User: A phenylalanine sits on a helix of my target site, with charged and polar residues nearby. The target is a DNA-binding XRE family transcriptional regulator from Thermosporothrix, and the binder is an 85-residue minibinder.

Target sequence: MTSFREHPVYNRIEAVRKEKGISREELAQALDLRYSELGFIETQKVTPGLALALRISAYLGVPVESLFSLTPYQSEWLV

Starting binder: MSYEDEIDEILEEVMDELAEEGVEKSFLNNAAMSIFTDSIMSSKEIIDIHKSMSENERHEVIKKIIKAKAKAFIKKLKEALEAAQ

A model of the two together, with the target as the first chain:
């Protein structure tokens, strides 16, 4: 495990969800997650597995690669 | 506020505080955290405190308990993952 330590995964779930008018409560319920569990994922304290990442993508209606990155998102303006 | 809503809020506070303290978390995945959060939500100790103490008093008591349990869980998980290699 140490030699294969999981790499940090960055995401834009909160930003995209808010753009679509979806509350964290609604998304958490749709994913069968506790409110706090989705919060941990949105704030990058916890990494979702692939199945969960695909379910988030499907619910939000955006490609999974638009939500997740192995590199930090640039601190660019979300216009 | 429901029991679950209150515990969710405290869980977020604890994880924020641990992150500010520099606790390594890159190895945490949603499966591990679901196991932990389920154990917290179903804890008889925490449920009993929530029922028996006033809202003003119980928040800090429960937070201290959850924070100690979170630190222990994260430490054990990290040690287990490192020992597996």
């Amino acid at each position: 495990m140490t030699s294969f330590r999981e790499h940090p995964v960055y995401n834009r779930i909160e930003a995209v969800r808010k753009e679509k008018g979806i509350s964290r409560e609604e998304l958490a319920q749709a994913l069968d997650l506790r409110y706090s569990e989705l919060g941990f994922i949105e704030t990058q304290k916890v990494t979702p597995g692939l199945a969960l990442a695909l379910r988030i993508s499907a619910y939000l209606g955006v490609p999974v690669e638009s939500l997740f990155s192995l590199t930090p998102y640039q601190s660019e303006w979300l216009v | 506020m429901s029991y679950e809503d209150e515990i969710d809020e405290i869980l977020e506070e604890v994880m924020d505080e641990l992150a500010e303290e520099g606790v390594e978390k890159s190895f945490l995945n949603n499966a591990a955290m679901s196991i932990f959060t389920d154990s917290i939500m179903s804890s008889k100790e925490i449920i009993d405190i929530h029922k028996s103490m006033s809202e003003n008093e119980r928040h800090e008591v429960i937070k201290k308990i959850i924070k100690a349990k979170a630190k222990a869980f994260i430490k054990k998980l990290k040690e287990a993952l490192e020992a597996a290699q």

How do they meet?

Model: The structures here are modelled, so every effect on binding is a prediction, not a measurement. That phenylalanine is target F40, and binder M15 and M33 rest against it. Binder E12, D16 and D38 form salt bridges with target R24, K45 and R34, respectively. Each mutant builds on the incumbent, the best design so far.

User: Binder D8 hydrogen-bonds to target S36, and D16 pairs with target K45. Is predicted binding better with D8N and D16W?

Model: No, far worse, and no reliable bound arrangement emerges. Losing two negative charges or adding a bulky ring could be responsible, but the edits cannot be separated.

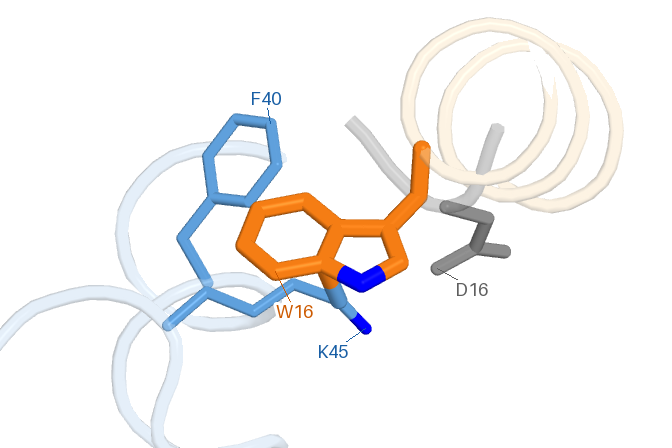
D16W beside target F40 and K45, with the old side chain gray, the new one orange and target residues blue. In every panel, a dashed line is a polar contact in that particular model; the text follows the consensus of the predictions, so the two can differ.

User: Binder E12 pairs with target R24 and touches S36. Does modelled binding survive E12L intact?

Model: Yes, and it improves, making this the incumbent. Leucine lies against target Y35, S36, G39 and F40, while binder L81 gains contact with target F4. Covering the aromatic patch probably outweighs the lost salt bridge.

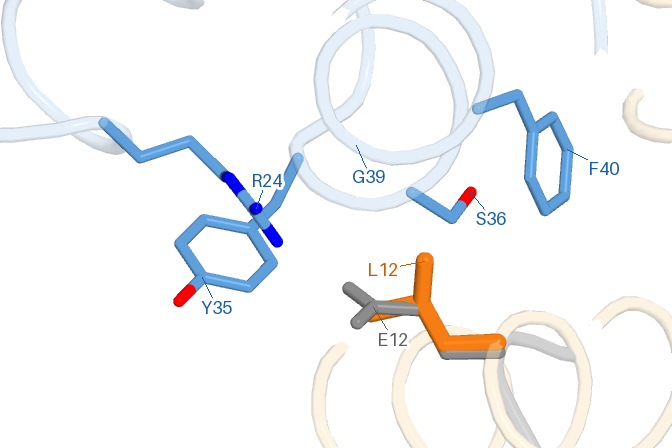
E12L among target R24, Y35, S36, G39 and F40.

User: Binder L81 now touches target F4. L81D would impair predicted recognition: true or false?

Model: True, and severely. The binder has no dependable placement. Trading a hydrophobic contact for a charge may be costly in this particular background.

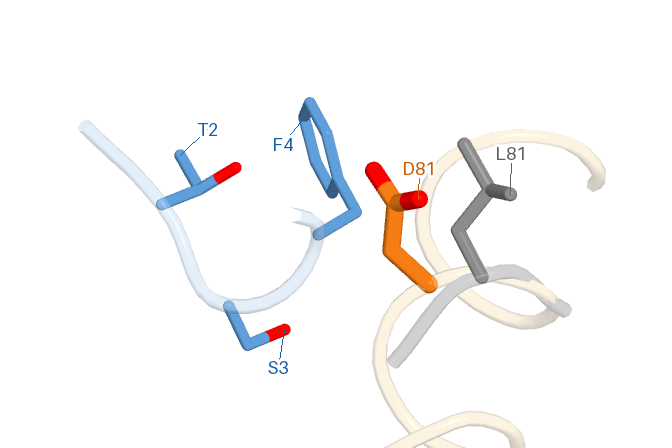
L81D laid onto the earlier design's pose, near target T2, S3 and F4.

User: Binder M41 rests on target R34. Does M41R reduce affinity?

Model: Yes, predicted affinity drops sharply, with no convincing complex. A positive side chain beside the target's arginine probably brings repulsion.

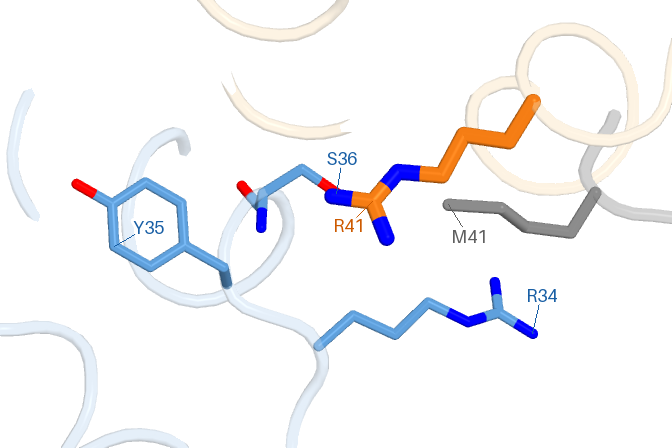
M41R near target R34, Y35 and S36.

User: Binder L28 shares a backbone hydrogen bond with target T47. Is L28S favourable?

Model: It is predicted to be neutral and is not kept. Serine holds no steady contact, but binder F27 moves from target F4 to F40 and V46, which may compensate.

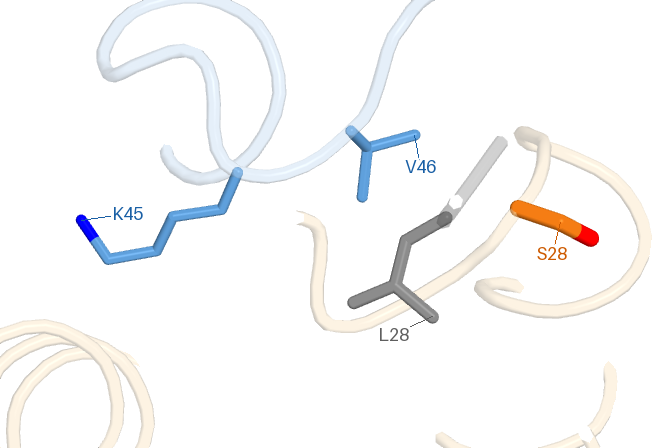
L28S near target K45 and V46.

User: Binder L12 covers target Y35, S36, G39 and F40. Is binding better with L12S?

Model: No, it is predicted to be far worse, and the binder's placement becomes uncertain. Serine is probably too small and polar to cover that patch.

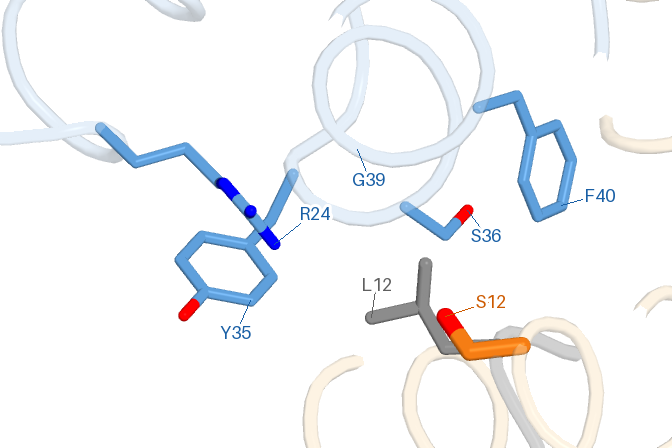
L12S among target R24, Y35, S36, G39 and F40.

User: Binder D16 pairs with target K45, and M41 touches target R34. Does binding survive D16Q with M41I intact?

Model: No, predicted binding weakens greatly, leaving no trustworthy arrangement. Glutamine removes a charge and isoleucine branches close to the backbone; either or both could matter.

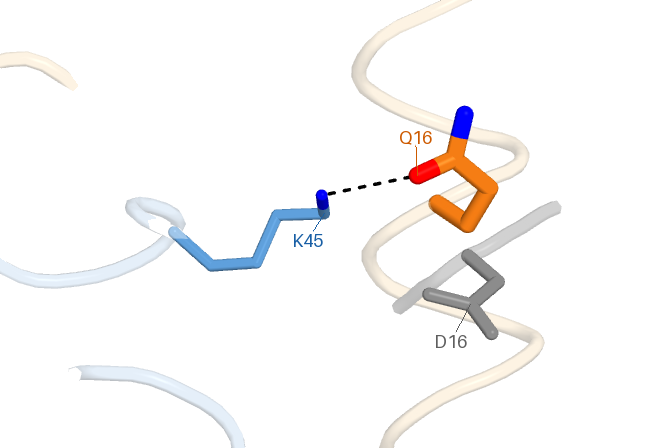
D16Q beside target K45.

User: Back to binder L28 and its backbone bond to target T47. L28A would impair recognition: true or false?

Model: False; predicted recognition stays steady, and the incumbent remains. Alanine has no lasting contact, but binder S26 bonds to the backbone of target K45, and binder F27 reaches target F40 and V46. The loop seems able to rearrange.

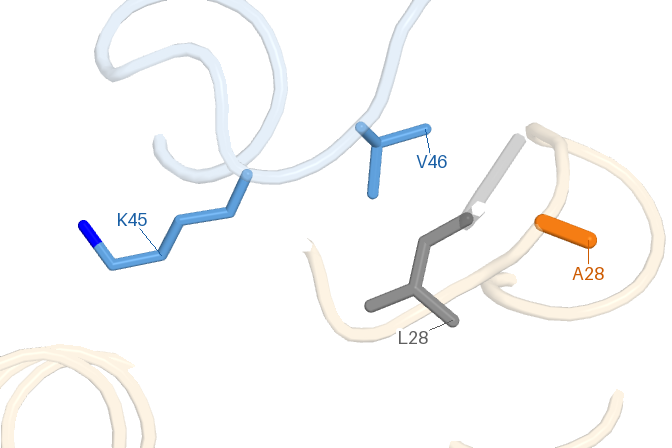
L28A near target K45 and V46.

User: Binder N29 grazes target V46 and T47. Binder N30 touches target P48 and L52 and bonds to the backbone at T47 and G49. Does N29S with N30Q reduce affinity?

Model: Yes, computed affinity decreases. Serine stays peripheral. Glutamine keeps target T47 and L52 and reaches I41, but loses P48 and G49. The missing G49 hydrogen bond may matter, though neither edit is isolated.

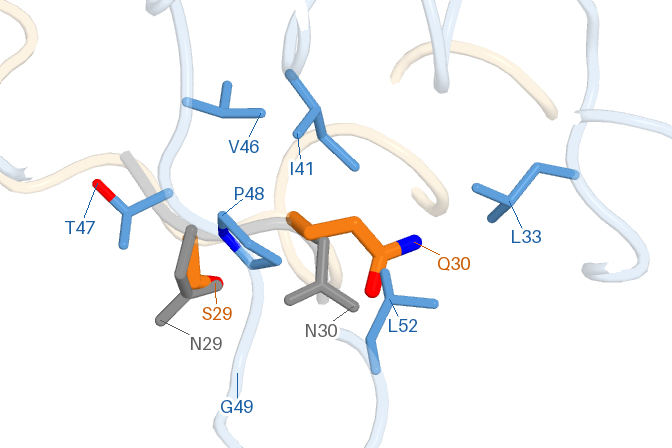
N30Q and N29S near target I41, V46, T47, P48, G49 and L52.

User: Binder M41 lies against target R34. Is M41F favourable?

Model: Yes, it is predicted to be highly favourable and becomes the incumbent. Phenylalanine keeps the R34 contact, plausibly because an aromatic face suits arginine's flat, positive group. Binder D8 gains contacts with target Y35 and the S36 backbone, while binder S34 loses its bond to target E37.

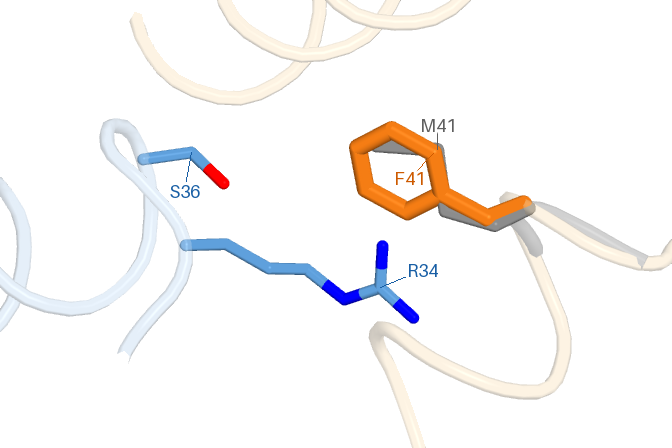
M41F beside target R34 and S36.

User: Binder D16 pairs with target K45, while L28 now only brushes target K45 and T47. Is binding better with D16Q and L28H?

Model: No, it is predicted to be worse. Glutamine hardly reaches K45, and histidine only skims target R5 and E6. The lost salt bridge is a plausible cause, but histidine may contribute.

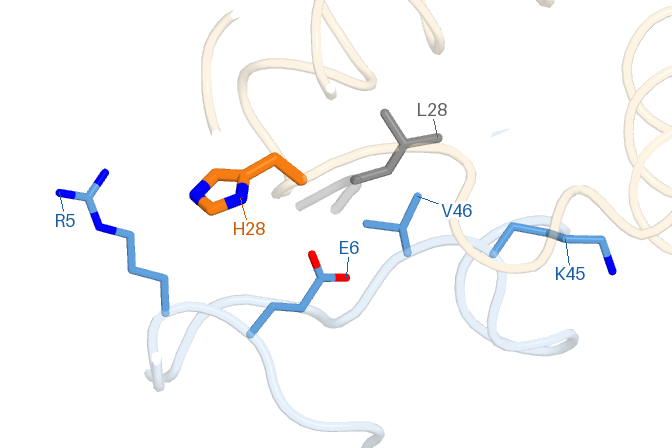
L28H near target R5, E6, K45 and V46.

User: Binder K25 makes only glancing contact with target K45. Does binding survive K25L intact?

Model: Yes, and predicted binding improves, so K25L is carried forward. Binder L25 and A19 both settle against K45. Leucine probably removes repulsion while covering the hydrocarbon stem of the target's lysine.

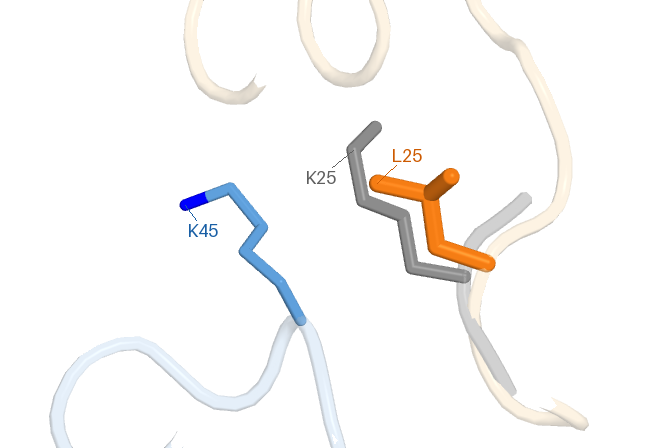
K25L beside target K45.

User: Binder L12 still covers target Y35, S36, G39 and F40. L12K would impair recognition: true or false?

Model: True, predicted recognition suffers badly. Lysine only grazes F40, and binder L11 loses target S36 and F40. A charged tip seems a poor substitute for leucine's nonpolar branches.

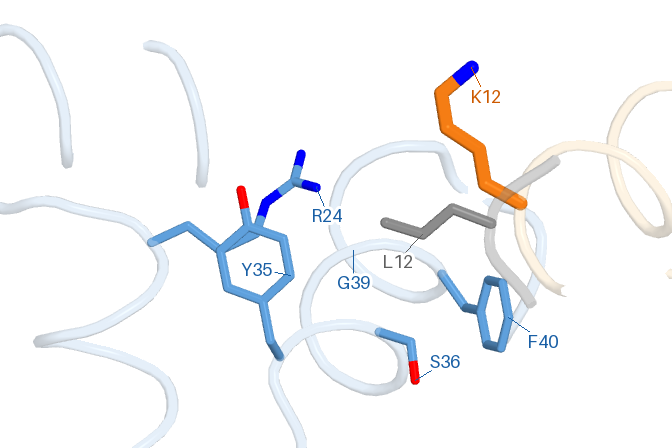
L12K among target R24, Y35, S36, G39 and F40.

User: Binder N30 bonds to the target's G49 backbone and touches L52; binder L81 touches target F4. Does N30E with L81D reduce affinity?

Model: No, predicted affinity increases, and both edits join the incumbent. Glutamate keeps the G49 and L52 contacts, while aspartate hydrogen-bonds to target S3 and the F4 backbone. Binder E24, S26 and F27 also engage target R5 and E6, so a better hold on the target's N-terminal loop may explain the gain. L81D alone fares far worse in an earlier background, so its effect seems to depend on N30E, the intervening edits, or both.

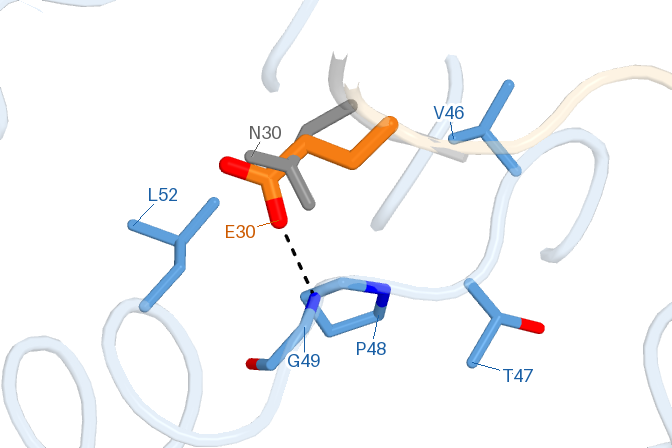
N30E near target V46, T47, P48, G49 and L52.

User: Binder L25 leans on target K45. Is L25D favourable?

Model: No, it is predicted to be unfavourable. Aspartate forms a salt bridge with target R5, but binder A19, S26 and F27 lose contacts with target K45, E6 and R5, respectively. The new contacts apparently fail to repay those losses.

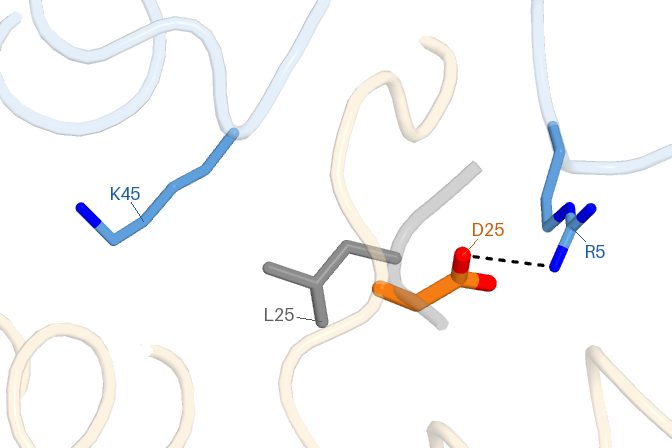
L25D with target R5 and K45.

User: Binder A19 also touches target K45. Is binding better with A19Y?

Model: No, predicted binding is about the same, and alanine stays. Tyrosine touches the same lysine, suggesting room for a ring but little use for one.

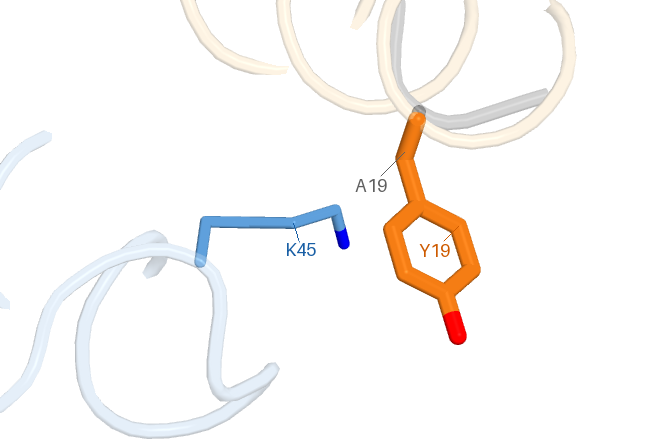
A19Y beside target K45.

User: Binder F41 rests on target R34. Does binding survive F41R intact?

Model: No, modelled binding weakens greatly. Arginine still touches R34, putting like charges together. Binder D38 loses its salt bridge to R34, although binder D8 gains one. Repulsion and loss of the ring are the likely costs.

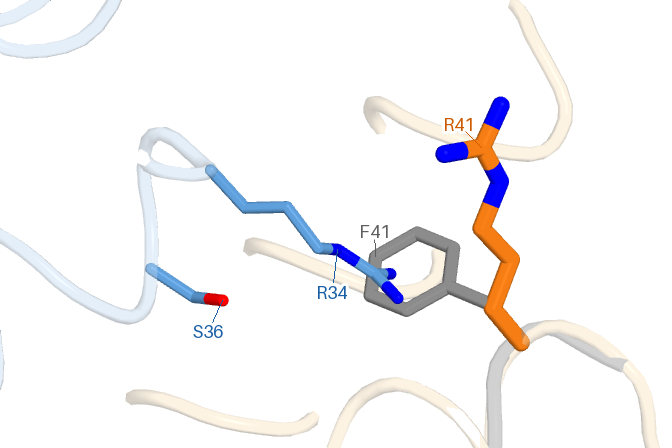
F41R beside target R34 and S36.

User: Binder L12 covers the patch around target F40, and L28 touches target V46. L12A with L28A would impair recognition: true or false?

Model: True, predicted recognition is heavily impaired. Neither alanine holds a steady contact, the binder shifts, and its D16 loses the salt bridge to target K45. L28A alone is neutral in an earlier background, so shortening L12 is the likelier cause.

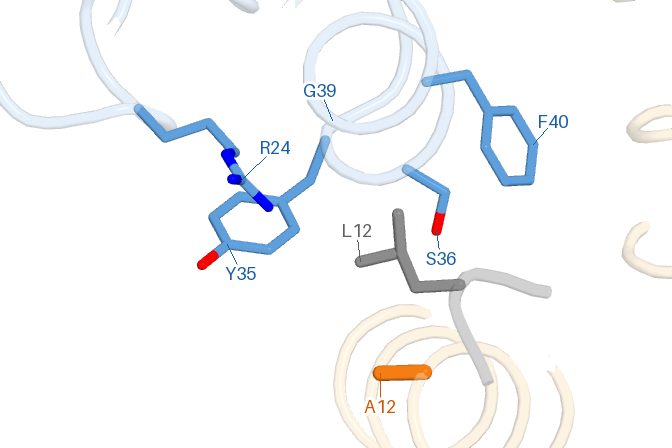
L12A among target R24, Y35, S36, G39 and F40.

User: Binder N29 touches target E6, and D81 bonds to target S3 and F4. Does N29S with D81L reduce affinity?

Model: Yes, expected affinity decreases. Serine merely brushes target V46 and T47, leucine finds no stable partner, and binder S26, F27 and A84 lose contacts with the target's N-terminal loop. Releasing that loop probably explains the decline, though either edit could be responsible.

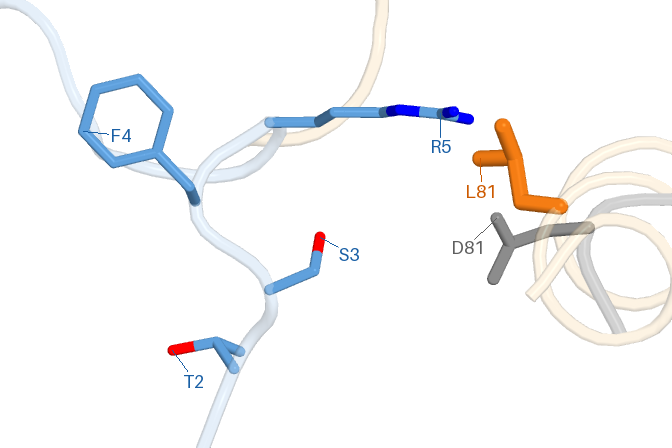
D81L near target T2, S3, F4 and R5.

User: Which design is best overall?

Model: The incumbent carrying E12L, K25L, N30E, M41F and L81D. Its interface is confidently modelled, and it is predicted to bind far better than the start.

Final binder: MSYEDEIDEILLEVMDELAEEGVELSFLNEAAMSIFTDSIFSSKEIIDIHKSMSENERHEVIKKIIKAKAKAFIKKLKEADEAAQ

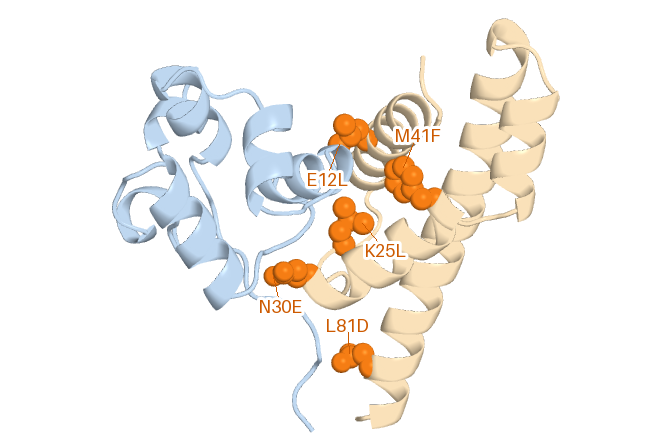
The whole final complex, with the target pale blue, the binder pale orange and side chains that differ from the start as orange spheres.

User: What does this target want from a binder?

Model: The predictions favour two hydrophobic anchors: leucine at binder position 12, covering target Y35, S36, G39 and F40, and phenylalanine at binder position 41, against target R34. Around target K45, they favour leucine at binder position 25 and probably the salt bridge from binder D16, although D16 changes only in paired edits. In that setting, they also favour binder E30 and D81 together, the first bonding to the target's G49 backbone and the second to its N-terminal loop.

Binder position 19 tolerates tyrosine, and position 28 tolerates serine or alanine, without predicted gain. The predictions argue against small or charged side chains at binder position 12, arginine at 41, and lysine or aspartate at 25. At positions 12 and 25, they prefer a nonpolar contact even when a charged alternative forms a salt bridge.